Researcher: The target is a PIN domain-containing protein from Cyanophyceae, or one domain of it: MITDKVVIDSSVAIKWFIAQDYSLEANKILDAYQSQEITLIAPDLIYAEIGNIVWKIQRFQGLTNQDAEMIIDLFQQIQLKIFPADELLKDAYQFAVNYQRTVYDSLYLALSIRENCKFITADAKLYNAIYPKIQNIQLIKDWI

The starting design is a 93-residue minibinder: NKKKRKKFLLELQKFALKLIREIKESLEKGNLDIDEFIKKFIDFLFKAYDEAVEDEDDEEVKEIAKDLEVFMKIFKRMVSLLIQEFEKKKKKQ

The two are predicted to dock like this:
């Protein structure tokens, strides 16, 4: 069975569990995953990033510890195909230097290029810094 | 009213997560009555909607309705994930 691969980052994944702008679009990506139309892939960094986002939401918006733990548990049940950051590091470092982005952001770019697939993000600053020089990146608002 | 809408969304989020925890506990005990939890969720949504739209104009009411649509999808997703995990654990036994 041939399935398209899509790289997602934490800016998209958090919208599955916390209502934000473009949560409906983010859920369409998850629907496509559940119908086996696509495979969701990401660097292992995504787990640390989700943890930090949930921690910030808890700290500044008043979630209980139980609420935060439930979100993390539900996120961990999604079967992302995970790539170790050390396998991507040299490529990510080169992108970070060339486009003056963090190595963290560049891990997602390096993965999308290596796997020849789209990187879907809700981070407009990242998108605007990279597109059209790297055309693999796409904003969540533009995903069908 | 941006502050009222933000408070409304936060209360919806907390209630949805509370119900998800209760559903998980009921699944683990083997006594899940999914219809009871759906009724609780729907009753809460209607009450929350009525309170949120009180004294609001039509444009704000449309935004509140859109917020509820988002929360319904998120809640359905959370329930689906929880049930799928429970069924996977049964198959591995």
């Amino acid at each position: 069975m041939i399935t398209d691969k899509v790289v997602i980052d934490s800016s998209v994944a958090i919208k599955w569990f916390i209502a934000q702008d473009y949560s409906l679009e983010a859920n369409k990506i998850l629907d496509a995953y559940q119908s086996q139309e696509i495979t969701l892939i990401a660097p292992d960094l995504i787990y640390a990033e989700i943890g930090n986002i949930v921690w910030k939401i808890q700290r500044f918006q008043g979630l209980t510890n139980q609420d935060a733990e439930m979100i993390i548990d539900l996120f961990q049940q999604i079967q992302l195909k995970i790539f170790p950051a050390d396998e991507l590091l040299k490529d990510a470092y080169q992108f970070a230097v060339n486009y003056q982005r963090t190595v963290y952001d560049s891990l997602y770019l390096a993965l999308s290029i290596r796997e020849n697939c789209k990187f879907i993000t809700a981070d407009a600053k990242l998108y605007n810094a990279i597109y059209p020089k790297i055309q693999n990146i796409q904003l969540i608002k533009d995903w069908i | 009213n941006k502050k009222k809408r933000k408070k409304f969304l936060l209360e919806l989020q907390k209630f949805a997560l509370k119900l998800i925890r209760e559903i998980k506990e009921s699944l683990e005990k083997g006594n899940l009555d999914i219809d009871e939890f759906i009724k609780k969720f729907i009753d809460f949504l209607f009450k929350a909607y009525d309170e949120a739209v009180e004294d609001e104009d039509d444009e704000e009411v449309k935004e509140i309705a859109k917020d509820l649509e988002v929360f319904m999808k998120i809640f359905k997703r959370m329930v689906s994930l929880l049930i799928q995990e429970f069924e996977k654990k049964k198959k591995k036994q």

Where do they meet?

Modeller: The binder's first and third helices cover a mostly helical site. Its centre is the target's hydrophobic W16, F17, I18, A19, M70, I71 and L74, bordered by polar residues such as N27, D31, Q34 and D67. All structures and effects on binding here are computed predictions, not measurements.

Researcher: Might the binder mutation L17Q be expected to weaken binding?

Modeller: Yes, much poorer binding is expected. L17, in the first helix, rests against the target's D67, M70 and I71. Glutamine puts a polar amide on this largely greasy patch, which may be why no reliable pose emerges.

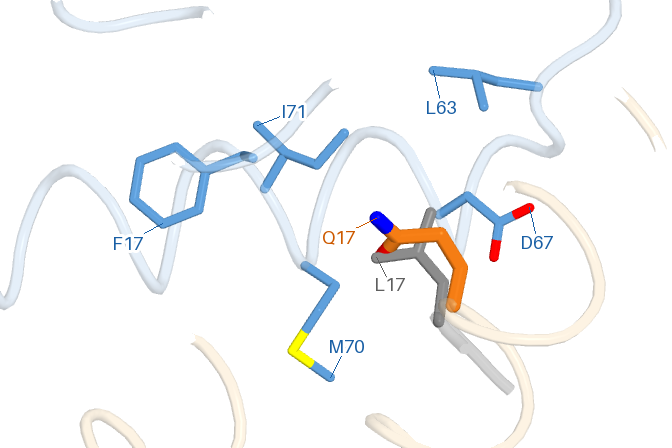
L17Q near target F17, D67, M70 and I71, with the old side chain gray, the new one orange and target residues blue. The close-ups each come from a single predicted structure, whose polar contacts are dashed; some don't hold up in repeat predictions, and the text doesn't count them.

Researcher: If we introduce M78H, should we expect an improvement?

Modeller: No, expect a decline. M78, in the third helix, lies against target F17 and L74. A rigid imidazole may fit there less well than flexible methionine, though the pose is too uncertain to tell.

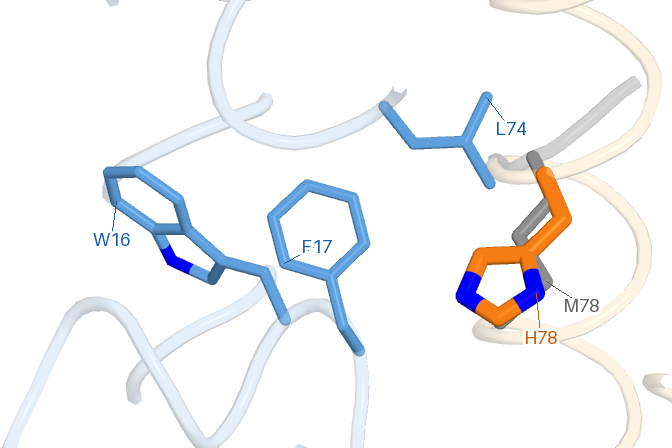
M78H beside target W16, F17 and L74.

Researcher: Is predicted binding enhanced by R21L, R77S, L82H and Q84Y together?

Modeller: No, it is greatly diminished, with no dependable pose. In the starting design, R21 and R77 form salt bridges to target D67 and D31, while L82 and Q84 only graze the target. Losing those bridges could matter, but no mutation is isolated.

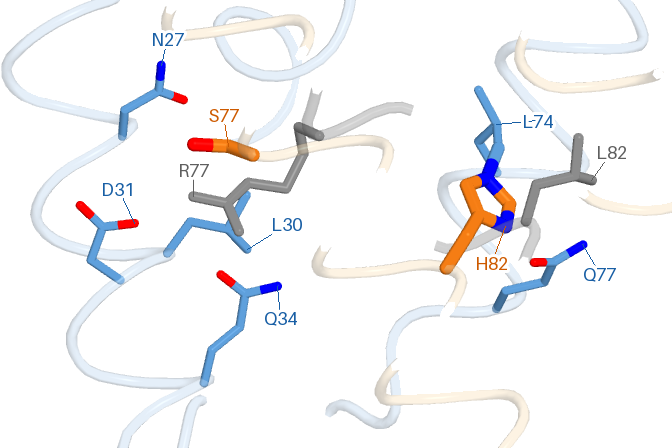
R77S and L82H with target N27, D31, Q34, L74 and Q77.

Researcher: Predict the effect of Q13N on complex formation.

Modeller: Complex formation is predicted to be favoured. Q13, in the first helix, touches target I18 and hydrogen-bonds to the F17 backbone. Asparagine keeps both and also bonds to the A19 backbone, so the shorter amide seems better placed for this loop. This candidate becomes the current lead.

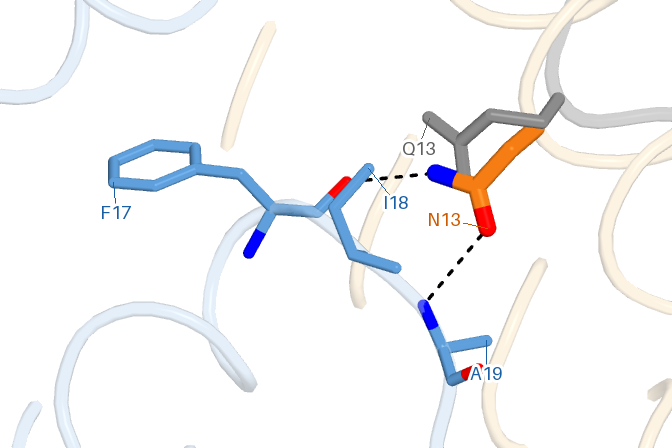
Q13N against target F17, I18 and A19.

Researcher: Might L82R be expected to bind more poorly?

Modeller: Yes, far more poorly, and the model cannot settle on a pose. L82 only brushes target L74, so lost contact explains little. A bulky charged group may be hard to accommodate near that leucine.

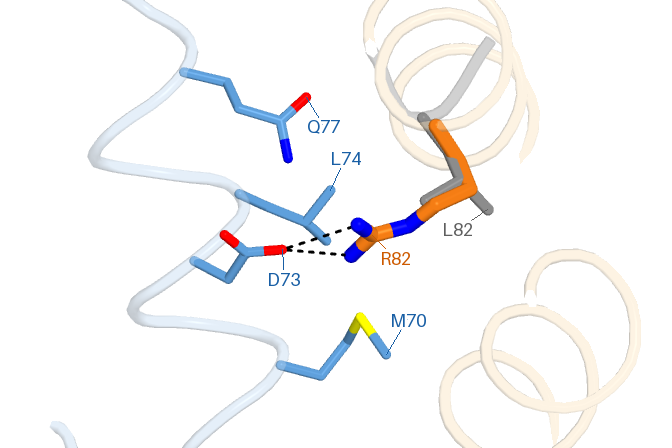
L82R near target M70, D73, L74 and Q77.

Researcher: Should we expect M78R to improve the current lead?

Modeller: No, expect a steep decline. It replaces methionine's hydrophobic contact with target F17 and L74 with a charged side chain that this binder apparently cannot accommodate. No trustworthy pose shows why.

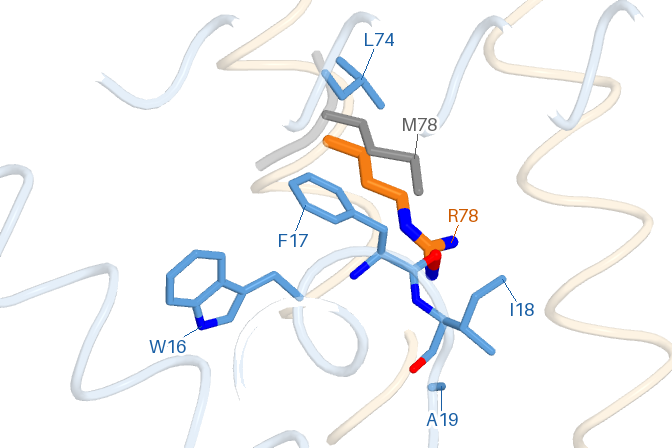
M78R among target W16, F17, A19 and L74.

Researcher: Does Q84T enhance predicted binding?

Modeller: No, it is essentially unaltered. Q84 scarcely reaches target Q34, and the shorter threonine makes no lasting contact. This edge position seems to contribute little here, and the current lead stays.

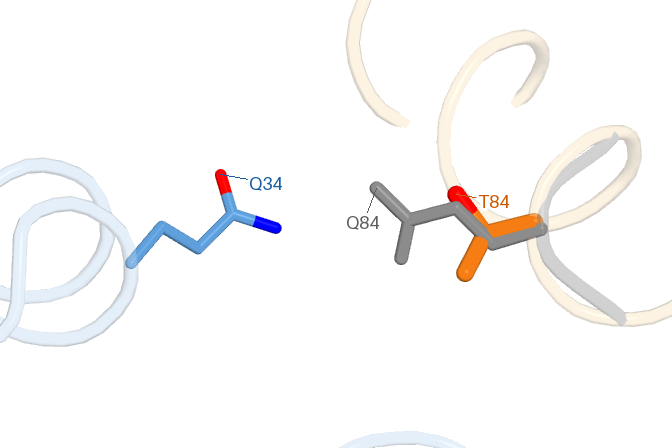
Q84T near target Q34.

Researcher: What is the prediction for L17Y?

Modeller: Complex formation should be disfavoured. Tyrosine keeps leucine's contacts, reaches target L63 and hydrogen-bonds to the F17 backbone. However, the binder's N13 loses its bond to that backbone, and its F71 leaves target A19. The added bulk and hydroxyl may unsettle neighbouring contacts.

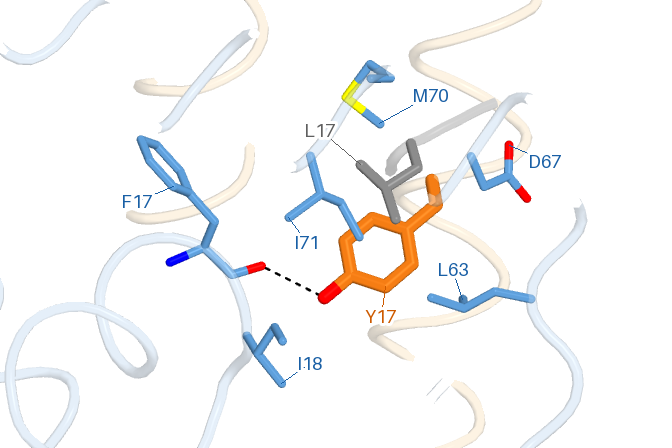
L17Y with target F17, L63, D67, M70 and I71.

Researcher: Might L17Y paired with L82F be expected to bind more poorly than the current lead?

Modeller: Yes, poorer binding is expected. Y17 again bonds to the target's F17 backbone while N13 lets go of it. F82 finds no stable contact, and binder L81 loses target I78. The second ring offers no rescue.

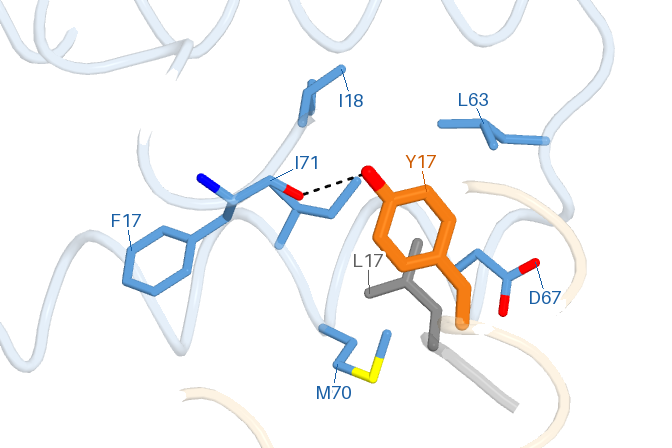
L17Y in the paired candidate, with target F17, L63, M70 and I71.

Researcher: If we introduce R77N and E85I, should the binder improve?

Modeller: Yes, improvement is expected. N77 gives up arginine's salt bridge to target D31 and its bond to Q34, but hydrogen-bonds to N27 and D31 and still touches L30. I85 lies against target Q77 as glutamate does, without the charge. Either mutation could be responsible, and both enter the current lead.

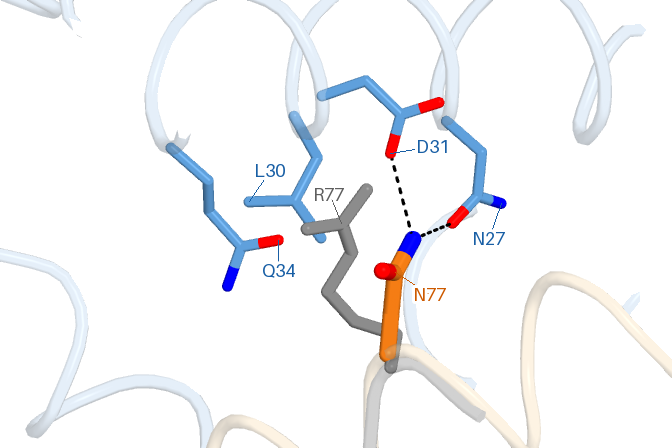
R77N with target N27, L30, D31 and Q34.

Researcher: Is predicted binding enhanced by V70G with I74M?

Modeller: Yes, it is enhanced. Glycine largely gives up valine's contact with target S23 and L24, while M74 extends isoleucine's reach from F17 and A19 to W16 and I18. Binder K66 gains a salt bridge to target E25, though N13 loses its F17 bond. Trimming one side chain and lengthening its neighbour may seat the third helix better. Both are carried forward.

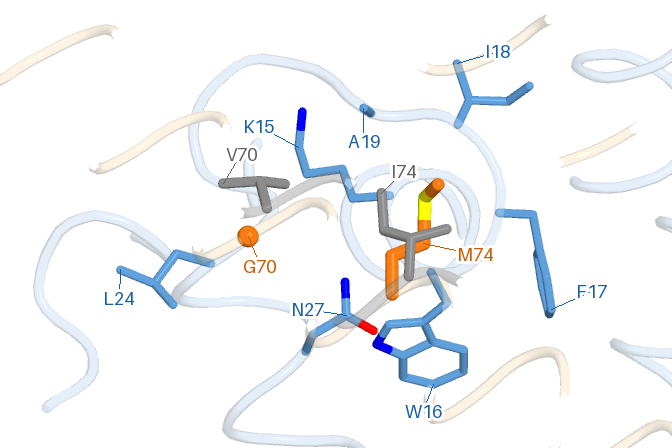
I74M and V70G with target W16, F17, I18, A19 and L24.

Researcher: Predict how N13Y with K73R affects the complex.

Modeller: It is predicted to be strongly disfavoured. Y13 bonds to the target's F17 backbone in place of A19's. R73 keeps L24 and touches S23, but loses lysine's contacts with N27 and K28 and its salt bridge to D31. The binder's R5 also loses its bridge to target D21. Either mutation could be disruptive.

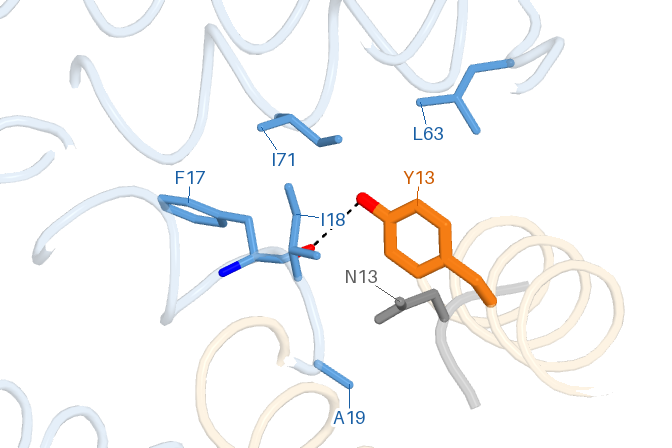
N13Y near target F17, I18, A19 and L63.

Researcher: Might I20S, F71M, K73Y and M78R together be expected to bind more poorly?

Modeller: No, they should bind better, and all join the current lead. Y73 lies across target L24, N27, K28 and D31, exchanging a salt bridge for an aromatic surface. R78 keeps the L74 contact and hydrogen-bonds to the W16 and F17 backbone, whose carbonyls can accept arginine's hydrogens. S20 still touches target M70, and M71 remains marginal. Since M78R alone fares badly in an earlier lead, the altered surroundings probably make room for it, though no single mutation can be credited.

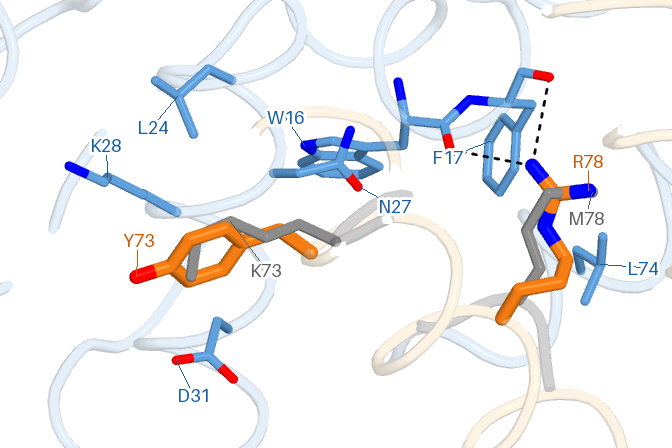
K73Y and M78R with target W16, F17, L24, K28, D31 and L74.

Researcher: Should we expect a gain from N13I with R78V?

Modeller: No, expect a decline. I13 still touches target I18 and V78 still touches L74, but neither side chain can hydrogen-bond. The bonds to the W16, F17 and A19 backbone vanish and the binder shifts, suggesting that hydrophobic contact cannot replace them.

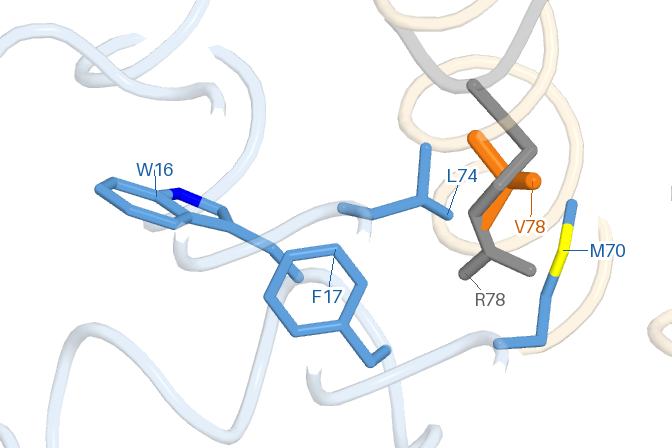
R78V near target W16, F17, M70 and L74.

Researcher: Does L17F enhance predicted binding?

Modeller: No, it is about the same, so leucine stays. Phenylalanine keeps target D67 and I71 and adds I18 and L63, while binder R78 loses its bond to W16. A ring evidently fits, hinting that tyrosine's hydroxyl is its drawback, although the two are judged in different leads.

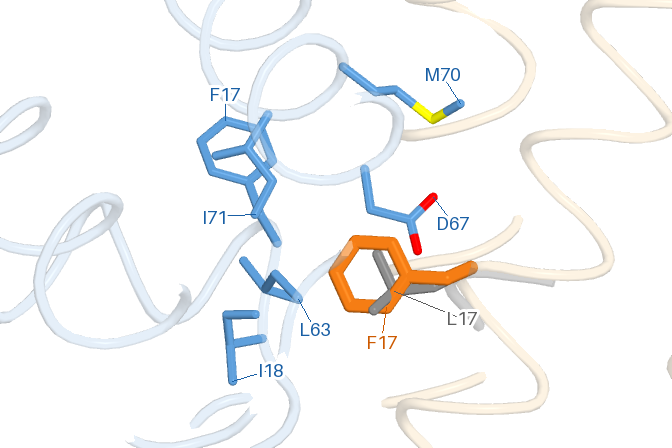
L17F with target I18, L63, D67 and I71.

Researcher: What is predicted for N13K with S20P?

Modeller: Complex formation should be heavily disfavoured. K13 loses asparagine's hold on target I18 and A19, P20 hardly reaches M70, and the binder moves. Proline may also distort the first helix, so the causes cannot be separated.

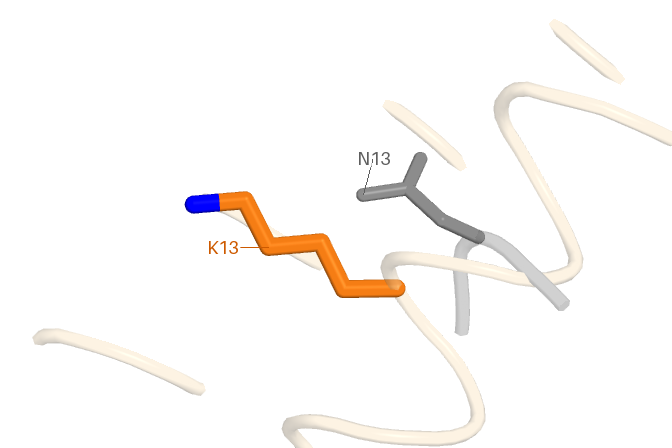
N13K, with the old binder laid onto the new pose and no target residue close enough to draw.

Researcher: Might K76E with L82Y be expected to weaken binding?

Modeller: Yes, weaker binding is expected. K76 forms a salt bridge with target D31, whereas glutamate brings a like charge close to it. Y82 touches target L74 just as leucine does. Repulsion is a plausible cause, but the larger ring may contribute.

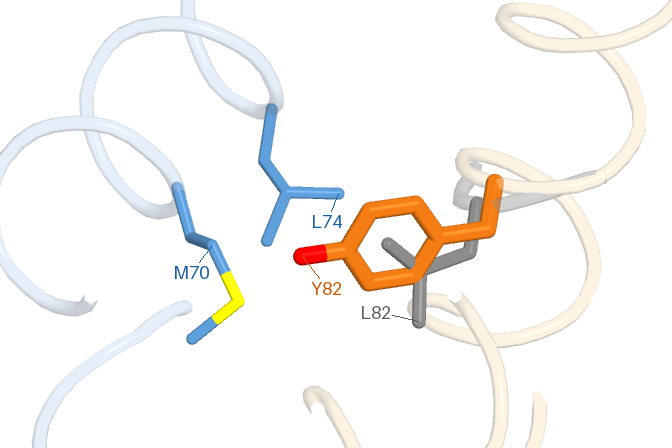
L82Y near target M70 and L74.

Researcher: If we introduce K66R and K76Y, should the binder improve?

Modeller: No, expect no meaningful change. R66 preserves the salt bridge to target E25 but loses L24, and Y76 only skims D31. The bridge from K76 therefore looks dispensable, and neither mutation is kept.

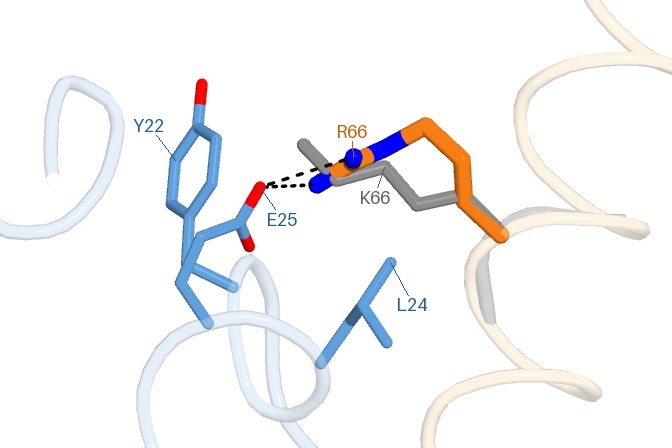
K66R in the paired candidate, with target Y22, L24 and E25.

Researcher: Is predicted binding enhanced by K66R alone?

Modeller: No, it is essentially unaltered. Arginine reproduces lysine's contact with target L24 and its salt bridge to E25, so either positive side chain seems to serve. The current lead stays.

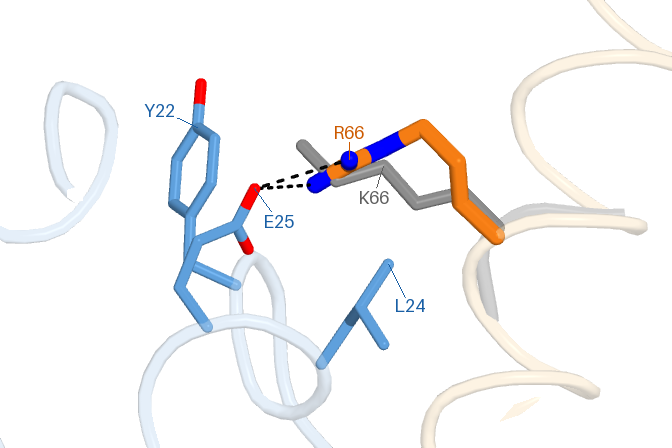
K66R alone, with target Y22, L24 and E25.

Researcher: Which design comes out best overall?

Modeller: The one carrying Q13N, I20S, V70G, F71M, K73Y, I74M, R77N, M78R and E85I. It is predicted to bind far better than the start, with a confidently modelled interface: NKKKRKKFLLELNKFALKLSREIKESLEKGNLDIDEFIKKFIDFLFKAYDEAVEDEDDEEVKEIAKDLEGMMYMFKNRVSLLIQIFEKKKKKQ

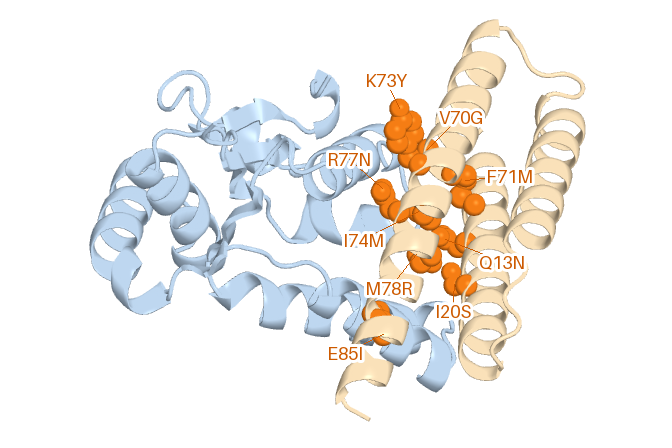
The final complex, with the target pale blue, the binder pale orange and side chains that differ from the start as orange spheres.

Researcher: So what does this target want from a binder?

Modeller: The predictions favour hydrophobic contact combined with well-placed hydrogen bonds to the target's backbone from W16 to A19. On the binder's first helix, that means a short amide at 13 and leucine or phenylalanine at 17, facing target I71. On the third, it means methionine at 74 over target F17 and A19, with glycine at 70, and arginine at 78 where its surroundings allow.

Around that centre, the best design uses Y73 along target L24 to D31, N77 at N27, and I85 at L74 and Q77, though each arrives with other mutations. Positive side chains at binder positions 5, 21, 66 and 76 meet target D21, D67, E25 and D31.

The predictions argue against glutamine or tyrosine at 17 and arginine at 82. On evidence from combined mutations only, they also discourage replacing N13, putting proline in the first helix, and placing a negative charge beside target D31.